The target is a DUF7683 domain-containing protein from Enterobacterales: MISYSIEIFDKCSEELIKEIKIPNYQLDLVIEIMGFDTIEKESFIKGVGGFNVTKEQAVKLESLLMVEFHSEKYIIQIAGGEI

The starting binder is a nanobody, numbered sequentially along its chain: EVKLVESGGGLVQPGGSLRLSCAASGFISSIKMIGWYRQTPGKQRDLVADILNDGEIDYGDSVKGRFTISRDNTKNTVYLQMNSLKPEDTAVYYCAALTRSRVSRSYWGQGTQVTVSS

Here is the predicted structure of the unmutated complex.
Amino acid sequence: MISYSIEIFDKCSEELIKEIKIPNYQLDLVIEIMGFDTIEKESFIKGVGGFNVTKEQAVKLESLLMVEFHSEKYIIQIAGGEI
Amino acid sequence: EVKLVESGGGLVQPGGSLRLSCAASGFISSIKMIGWYRQTPGKQRDLVADILNDGEIDYGDSVKGRFTISRDNTKNTVYLQMNSLKPEDTAVYYCAALTRSRVSRSYWGQGTQVTVSS
């Protein structure tokens, strides 16, 4: 089973400070927002890829997930992982 | 950086076979997934077959049972054996790899044409 999340790291320390779970029913829209090419999509779904989230993508993801997380102080990544 | 070079494409009759090769070079130890994708004009690239670095293999539904992906780690080469070829298999076949250190990056070869026609 693969869980998908947005991982938020402090830019200076590079420590993970927050993790926002992505519900499986929203994965198609998240993939569309990220604009993955075909191998990126396959790798994300399989939990082997991890990708930086741009400011523009973060704004769209915030709207989709109804949360606020982006800041110039953070590095934001999206990934899947086995649980 | 990873570089991928495809070879083995060509013209074949329906029911025939072809074997594609993808030679990988550069920082290949970072590759987490490598495989074959295909594209016909005006369409998106579709999964044909891929191998994860742990050996797990996946196939597109339309090629299961006819195509076989394999790799030779001593030559850093991935192969696609295509049997029982059909006209709908006509496409440009791309080798692609996904690397990961901190973040993932995709690399694509230039593609090799496969044409299945009588």

Every structure and outcome here is a computer prediction, with nothing measured in a laboratory.

Problem: The binder's Ser29 has no steady contact, while Leu98 rests on target Ile39, Glu40, Ser43 and Phe51. What do S29F and L98I do?

Solution: Predicted affinity falls sharply, and no reliable pose emerges. The contacts do not explain why.

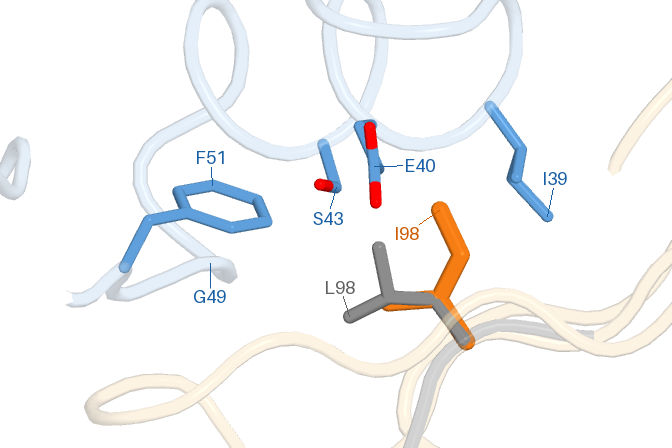
L98I overlaid on the earlier pose (old side chain gray, new orange), with target Ile39, Glu40, Ser43 and Phe51 in blue. Each close-up shows one of several predicted models, with close polar atoms joined by dashes; a bond that most other predictions lack is treated as absent in the text.

Problem: What if L98I comes instead with S101R, at another position without steady contact?

Solution: This pair is predicted to stabilize the complex greatly, giving the new working design. Ile98 touches target Ile39, Glu40 and Ser43, and Arg101 finds no steady partner, leaving the gain unexplained.

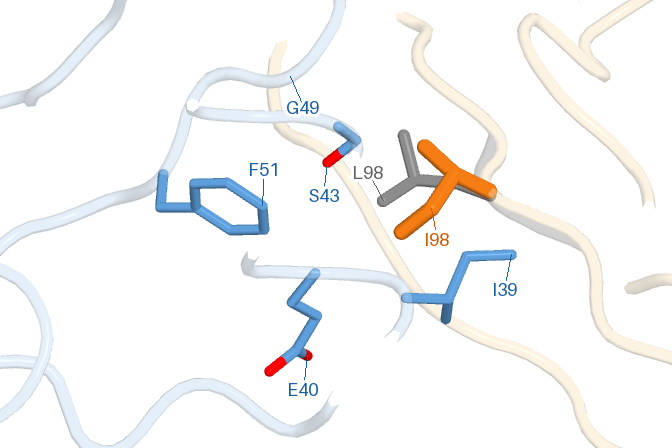
L98I beside target Ile39, Glu40, Ser43 and Phe51.

Problem: Binder Asp50 salt-bridges target Lys46 near Glu42, Ala96 touches target Ile39, and Ser106 hydrogen-bonds target Asp37 and Glu40. How do D50E, A96W and S106N fare?

Solution: Predicted binding is greatly reduced, with no dependable pose. All three side chains grow, so crowding is plausible.

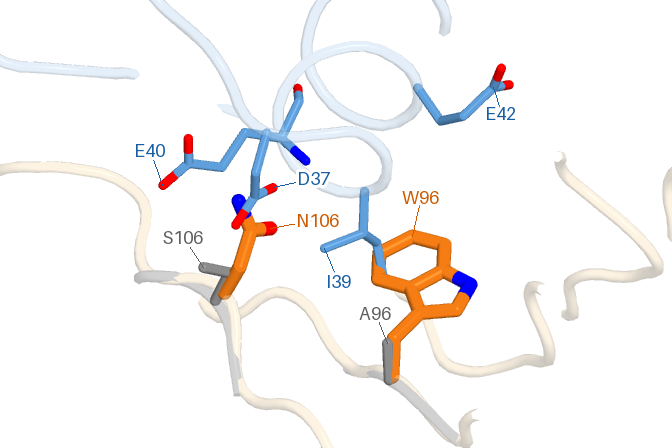
S106N and A96W overlaid near target Asp37, Ile39 and Glu40.

Problem: Binder Arg102 salt-bridges target Glu14, and Val103 grazes target Gly50, Asn52 and Gln77. What follows from R102H and V103I?

Solution: The variant is expected to be a much weaker binder. Ile103 meets target Asn52, but His102 only brushes target Gln77. Losing the charge pair may be the cost.

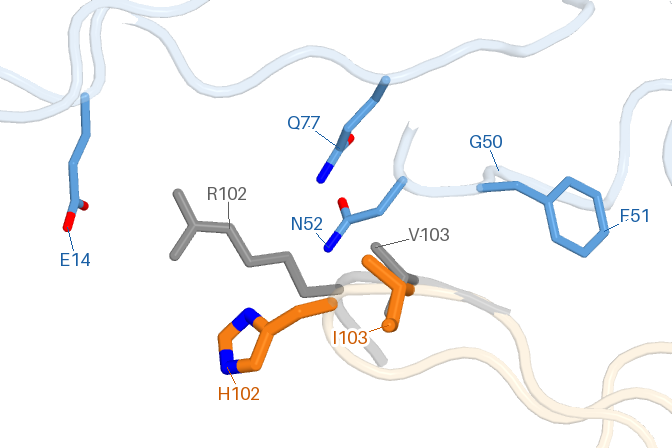
V103I and R102H with target Glu14, Asn52 and Gln77.

Problem: Binder Met33 lies against target Ile39, Glu42 and Ser43, and Asp58 pairs with target Lys46 near Glu42. What about M33D with D58I?

Solution: Predicted affinity falls steeply, and the binder cannot be placed reliably. Putting an acid beside target Glu42 while removing a partner of Lys46 probably mismatches the charges.

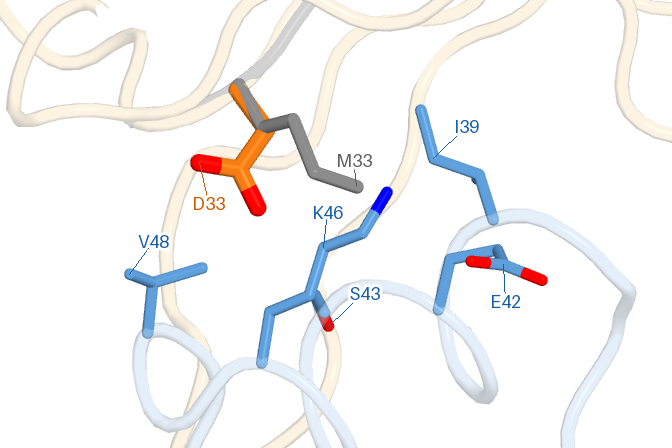
M33D overlaid near target Ile39, Glu42 and Ser43.

Problem: Binder Arg100 touches target Gly49. What happens when R100G accompanies M33I, which replaces that same methionine?

Solution: Predicted binding is essentially unchanged, and neither substitution is kept. Ile33 contacts target Ser43 and Val48, while Gly100 touches nothing steadily. New contacts, including a backbone hydrogen bond between binder Arg102 and target Gln77, may offset the losses.

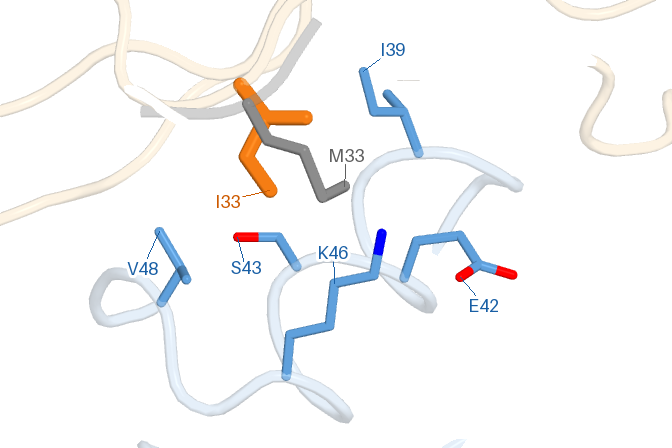
M33I beside target Ile39, Glu42, Ser43 and Val48.

Problem: With binder Arg100 on target Gly49 and Ser106 bonded to target Asp37 and Glu40, what do R100Y and S106G bring?

Solution: They are predicted to destabilize the complex severely, leaving its arrangement uncertain. Glycine lacks the hydroxyl that served both acids, a likely cost, though the tyrosine may contribute.

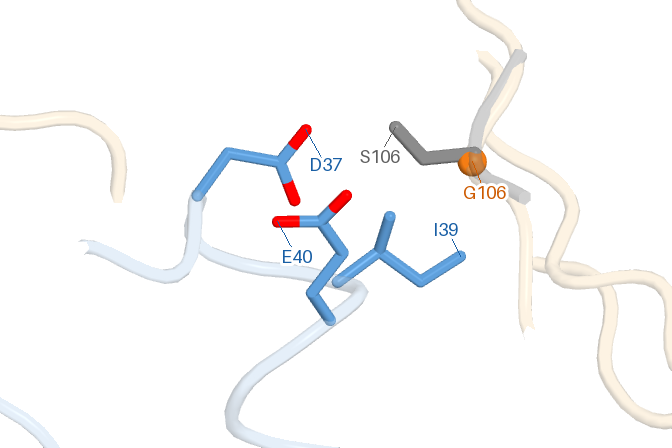
S106G overlaid near target Asp37, Ile39 and Glu40.

Problem: Binder Ile98 sits on target Ile39, Glu40 and Ser43, sharing Glu40 with binder Ser106. How do I98H and S106Y fare?

Solution: A far weaker binder is expected, with no trustworthy pose. Two rings may fit poorly against this target helix.

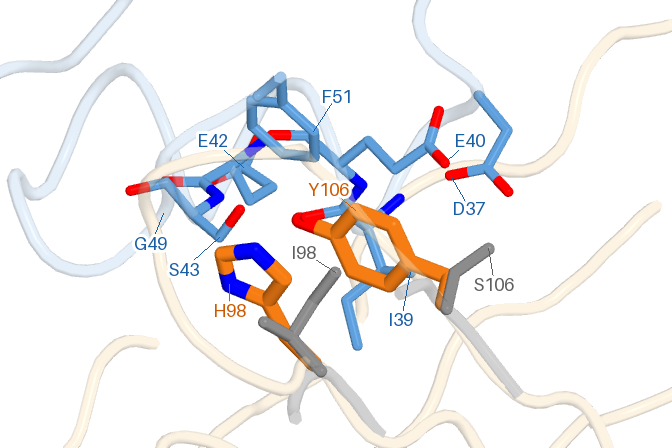
S106Y and I98H overlaid near target Asp37, Ile39 and Glu40.

Problem: What if M33D and R102N replace the methionine on the target helix and the arginine paired with target Glu14?

Solution: Predicted binding is much reduced, and the pose is unresolved. Lost nonpolar packing and a lost salt bridge could both matter.

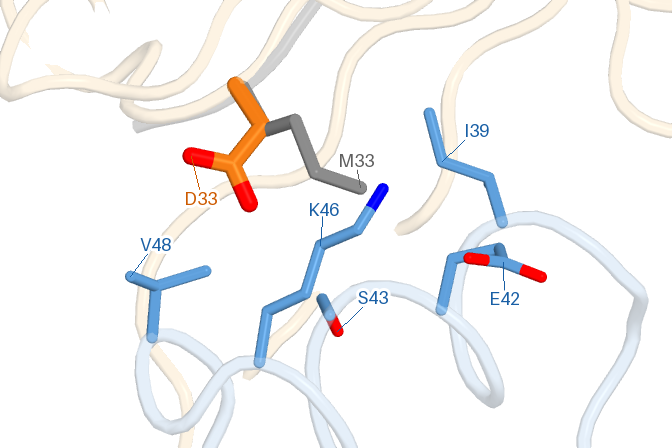
M33D overlaid near target Ile39, Glu42 and Ser43.

Problem: Binder Lys32 grazes target Val48, Glu56 lacks a steady partner, and Val103 brushes target Gly50, Asn52 and Gln77. What do K32Q, E56K and V103S do?

Solution: Predicted affinity rises, and all three enter the working design. Gln32 rests on target Val48, Lys56 salt-bridges target Glu82, and Ser103 meets target Asn52. Binder Ile98 also reaches target Phe51. Firmer contacts around the edge probably help, though no substitution can be credited alone.

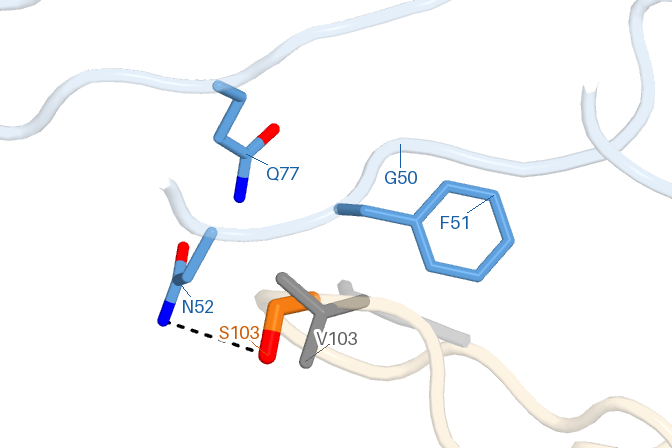
V103S beside target Gly50, Asn52 and Gln77.

Problem: Binder Arg102 bonds with target Glu14 and Gln77, Ser103 touches target Asn52, and Ser104 hydrogen-bonds target Gly50 and lies on Phe51. What comes of R102Q, S103N and S104G?

Solution: This step is predicted to destabilize the complex greatly, and yields no reliable pose. Removing a charge and a hydroxyl anchor while adding flexible glycine may loosen the binder's CDR3 loop.

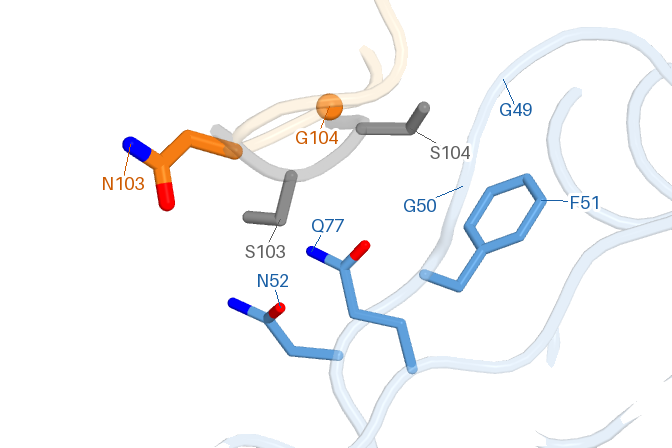
S104G and S103N overlaid near target Gly50, Phe51 and Asn52.

Problem: Neither Ser29 nor Ser30 of the binder steadily touches the target. What about S29F with S30L?

Solution: Predicted affinity stays about level, so the working design stands. Neither new side chain finds a steady contact, which may explain the tolerance.

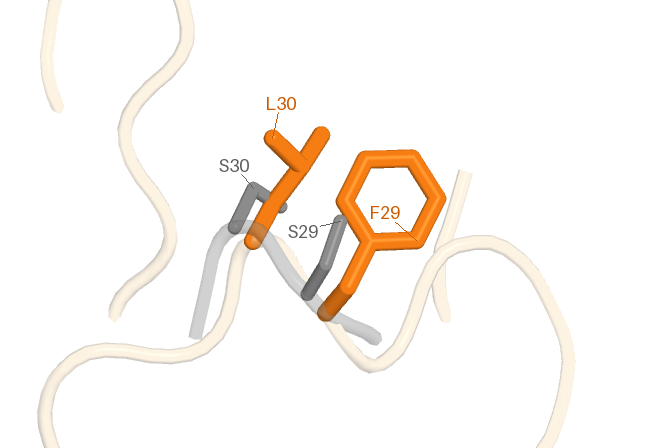
S29F and S30L, with no target residue close enough to draw.

Problem: Binder Thr99 has no steady contact, while Arg100 touches target Gly49 and now hydrogen-bonds Gln77. How do T99V and R100G fare?

Solution: Predicted binding is improved, and both are kept. Val99 has no steady partner and Gly100 only skims target Gly49, but binder Arg101 and Ser103 gain backbone hydrogen bonds with target Gly50, and Arg102 settles on target Phe9. Some contacts disappear, including binder Gln32's with target Val48. The pair may let the loop reshape; R100G brought no net gain alongside M33I.

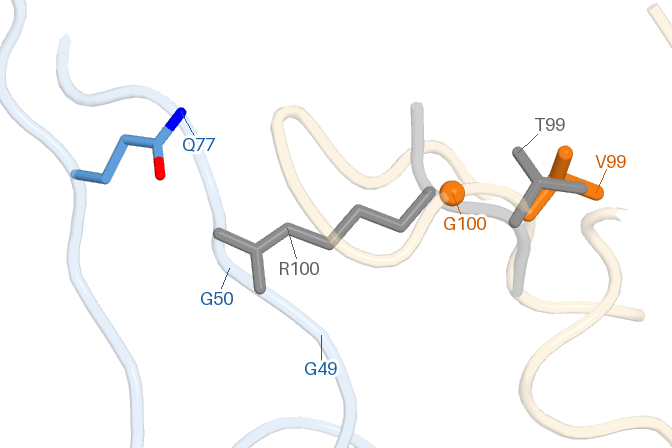
R100G and T99V with target Gly49, Gly50 and Gln77.

Problem: Binder Met33 still covers target Ile39, Glu42 and Ser43, and Arg101's backbone bonds to target Gly50. What follows from M33R and R101D?

Solution: Predicted affinity falls a long way, with no convincing pose. Position 33 may dislike either charge, though the reversal at 101 could also be responsible.

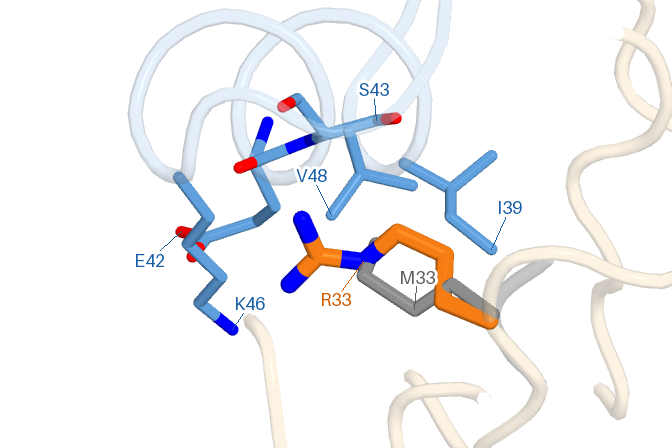
M33R overlaid near target Ile39, Glu42 and Ser43.

Problem: Binder Ser103 now hydrogen-bonds target Gly50, Asn52 and Gln77, while Ser29 remains free. What do S29F and S103V do?

Solution: The result is expected to be a much weaker binder, its placement uncertain. Since S29F was tolerated alongside S30L, suspicion falls on valine, whose side chain cannot hydrogen-bond, although S29F also featured in the first step's loss.

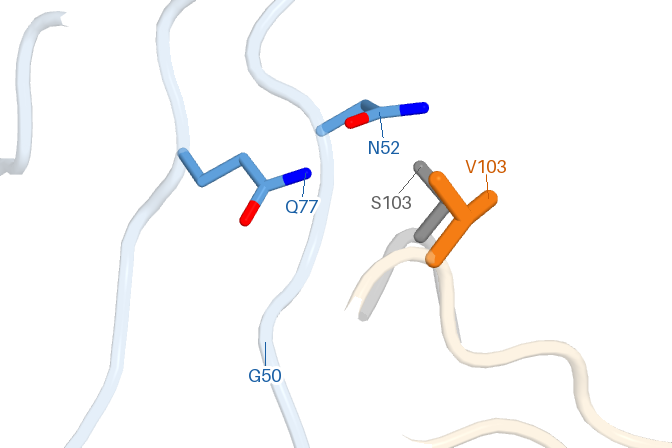
S103V overlaid near target Gly50, Asn52 and Gln77.

Problem: Binder Ala97 grazes target Ile39, and Ser106 bonds to target Asp37 and Glu40. What about A97D with S106M?

Solution: Predicted binding is sharply reduced, and no clear pose remains. Adding an acid near this acidic patch while removing its hydroxyl partner is probably unfavorable.

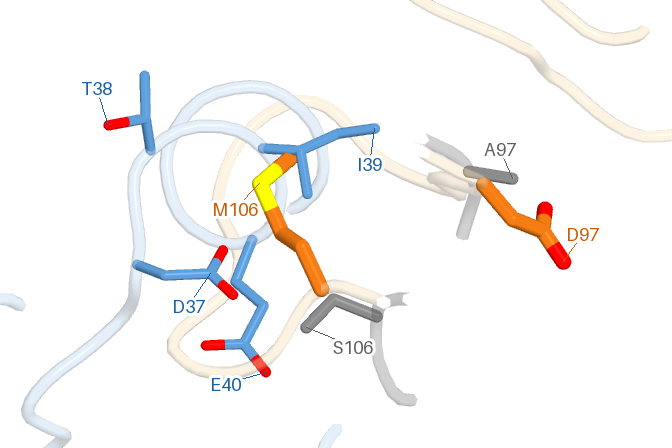
S106M and A97D overlaid near target Asp37, Ile39 and Glu40.

Problem: Binder Ala96 and Ile98 share target Ile39, and Ile98 also touches target Glu40, Ser43 and Phe51. How do A96Q and I98Y fare?

Solution: Together they are predicted to destabilize the complex badly. No dependable pose results, perhaps because larger side chains leave too little room for the target helix.

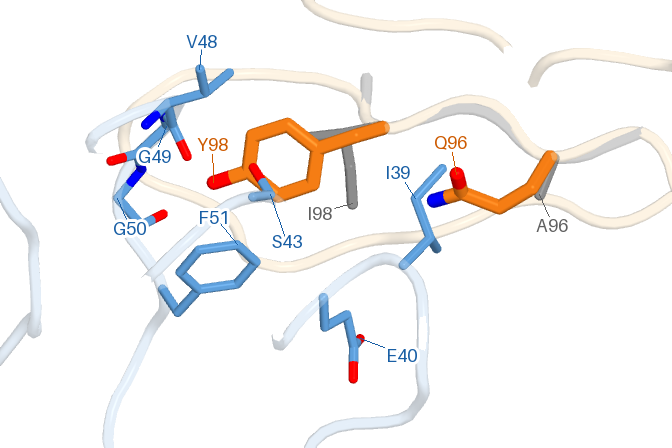
I98Y and A96Q overlaid near target Ile39, Glu40 and Phe51.

Problem: Binder Asp50 and Asp58 salt-bridge target Lys46 but lie near like-charged Glu42; binder Leu52 touches target Lys46 and Val48. What do D50S, L52Y and D58S bring?

Solution: Predicted affinity falls. Ser50 and Tyr52 hydrogen-bond target Glu42, Ser58 hydrogen-bonds target Lys46, and the tyrosine retains leucine's contacts. These neutral bonds apparently do not repay two lost salt bridges.

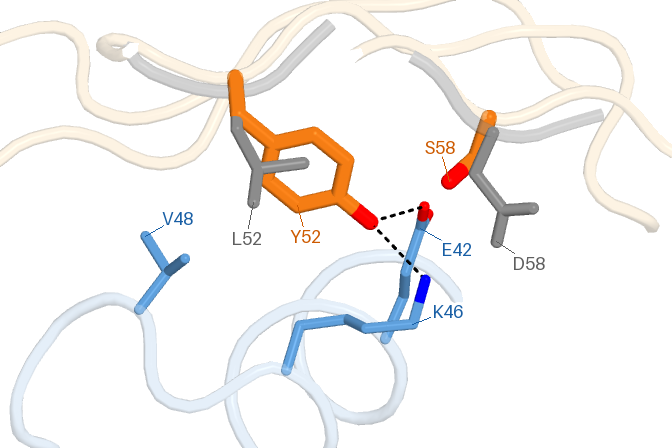
L52Y and D58S beside target Glu42, Lys46 and Val48.

Problem: Binder Ala96 touches target Ile39, Gly100 skims target Gly49, and Arg102 rests on target Phe9. What comes of A96W, G100Q and R102H?

Solution: A far weaker binder is predicted, without a reliable pose. Tryptophan may crowd target Ile39, and the other substitutions may disturb the loop.

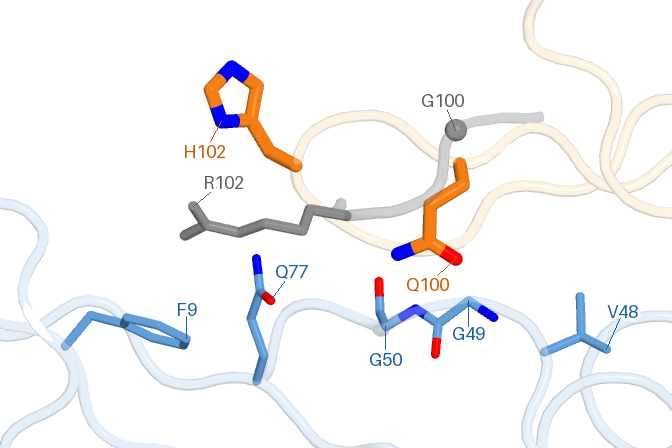
R102H and G100Q overlaid near target Phe9, Gly49 and Gln77.

The best design, expected to be a much stronger binder than the start, carries K32Q, E56K, L98I, T99V, R100G, S101R and V103S: EVKLVESGGGLVQPGGSLRLSCAASGFISSIQMIGWYRQTPGKQRDLVADILNDGKIDYGDSVKGRFTISRDNTKNTVYLQMNSLKPEDTAVYYCAAIVGRRSSRSYWGQGTQVTVSS

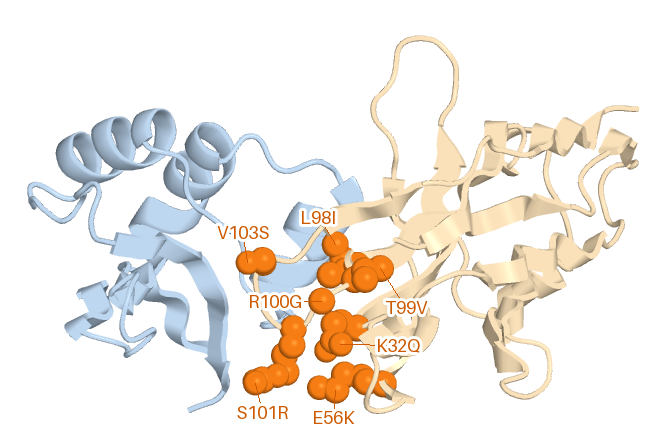
The final complex, target pale blue and binder pale orange, with substituted side chains as orange spheres.

What does this target want? Against its helix around Ile39, the predictions favor modest nonpolar binder side chains: Met33, small Ala96 and Ile98, supported by framework Tyr37 and Trp108. They favor aspartates at binder positions 50 and 58 for target Lys46, and a small hydroxyl at 106 for target Asp37 and Glu40. They also favor a CDR3 whose backbone pairs with target Gly50, here with Gly100, Arg102, Ser103 and Ser104.

Because substitutions came in groups, the cautions are inferences: avoid charge at binder position 33, bulk at 96, rings at 98, and replacing Arg102, Ser106 or the two aspartates that hold target Lys46.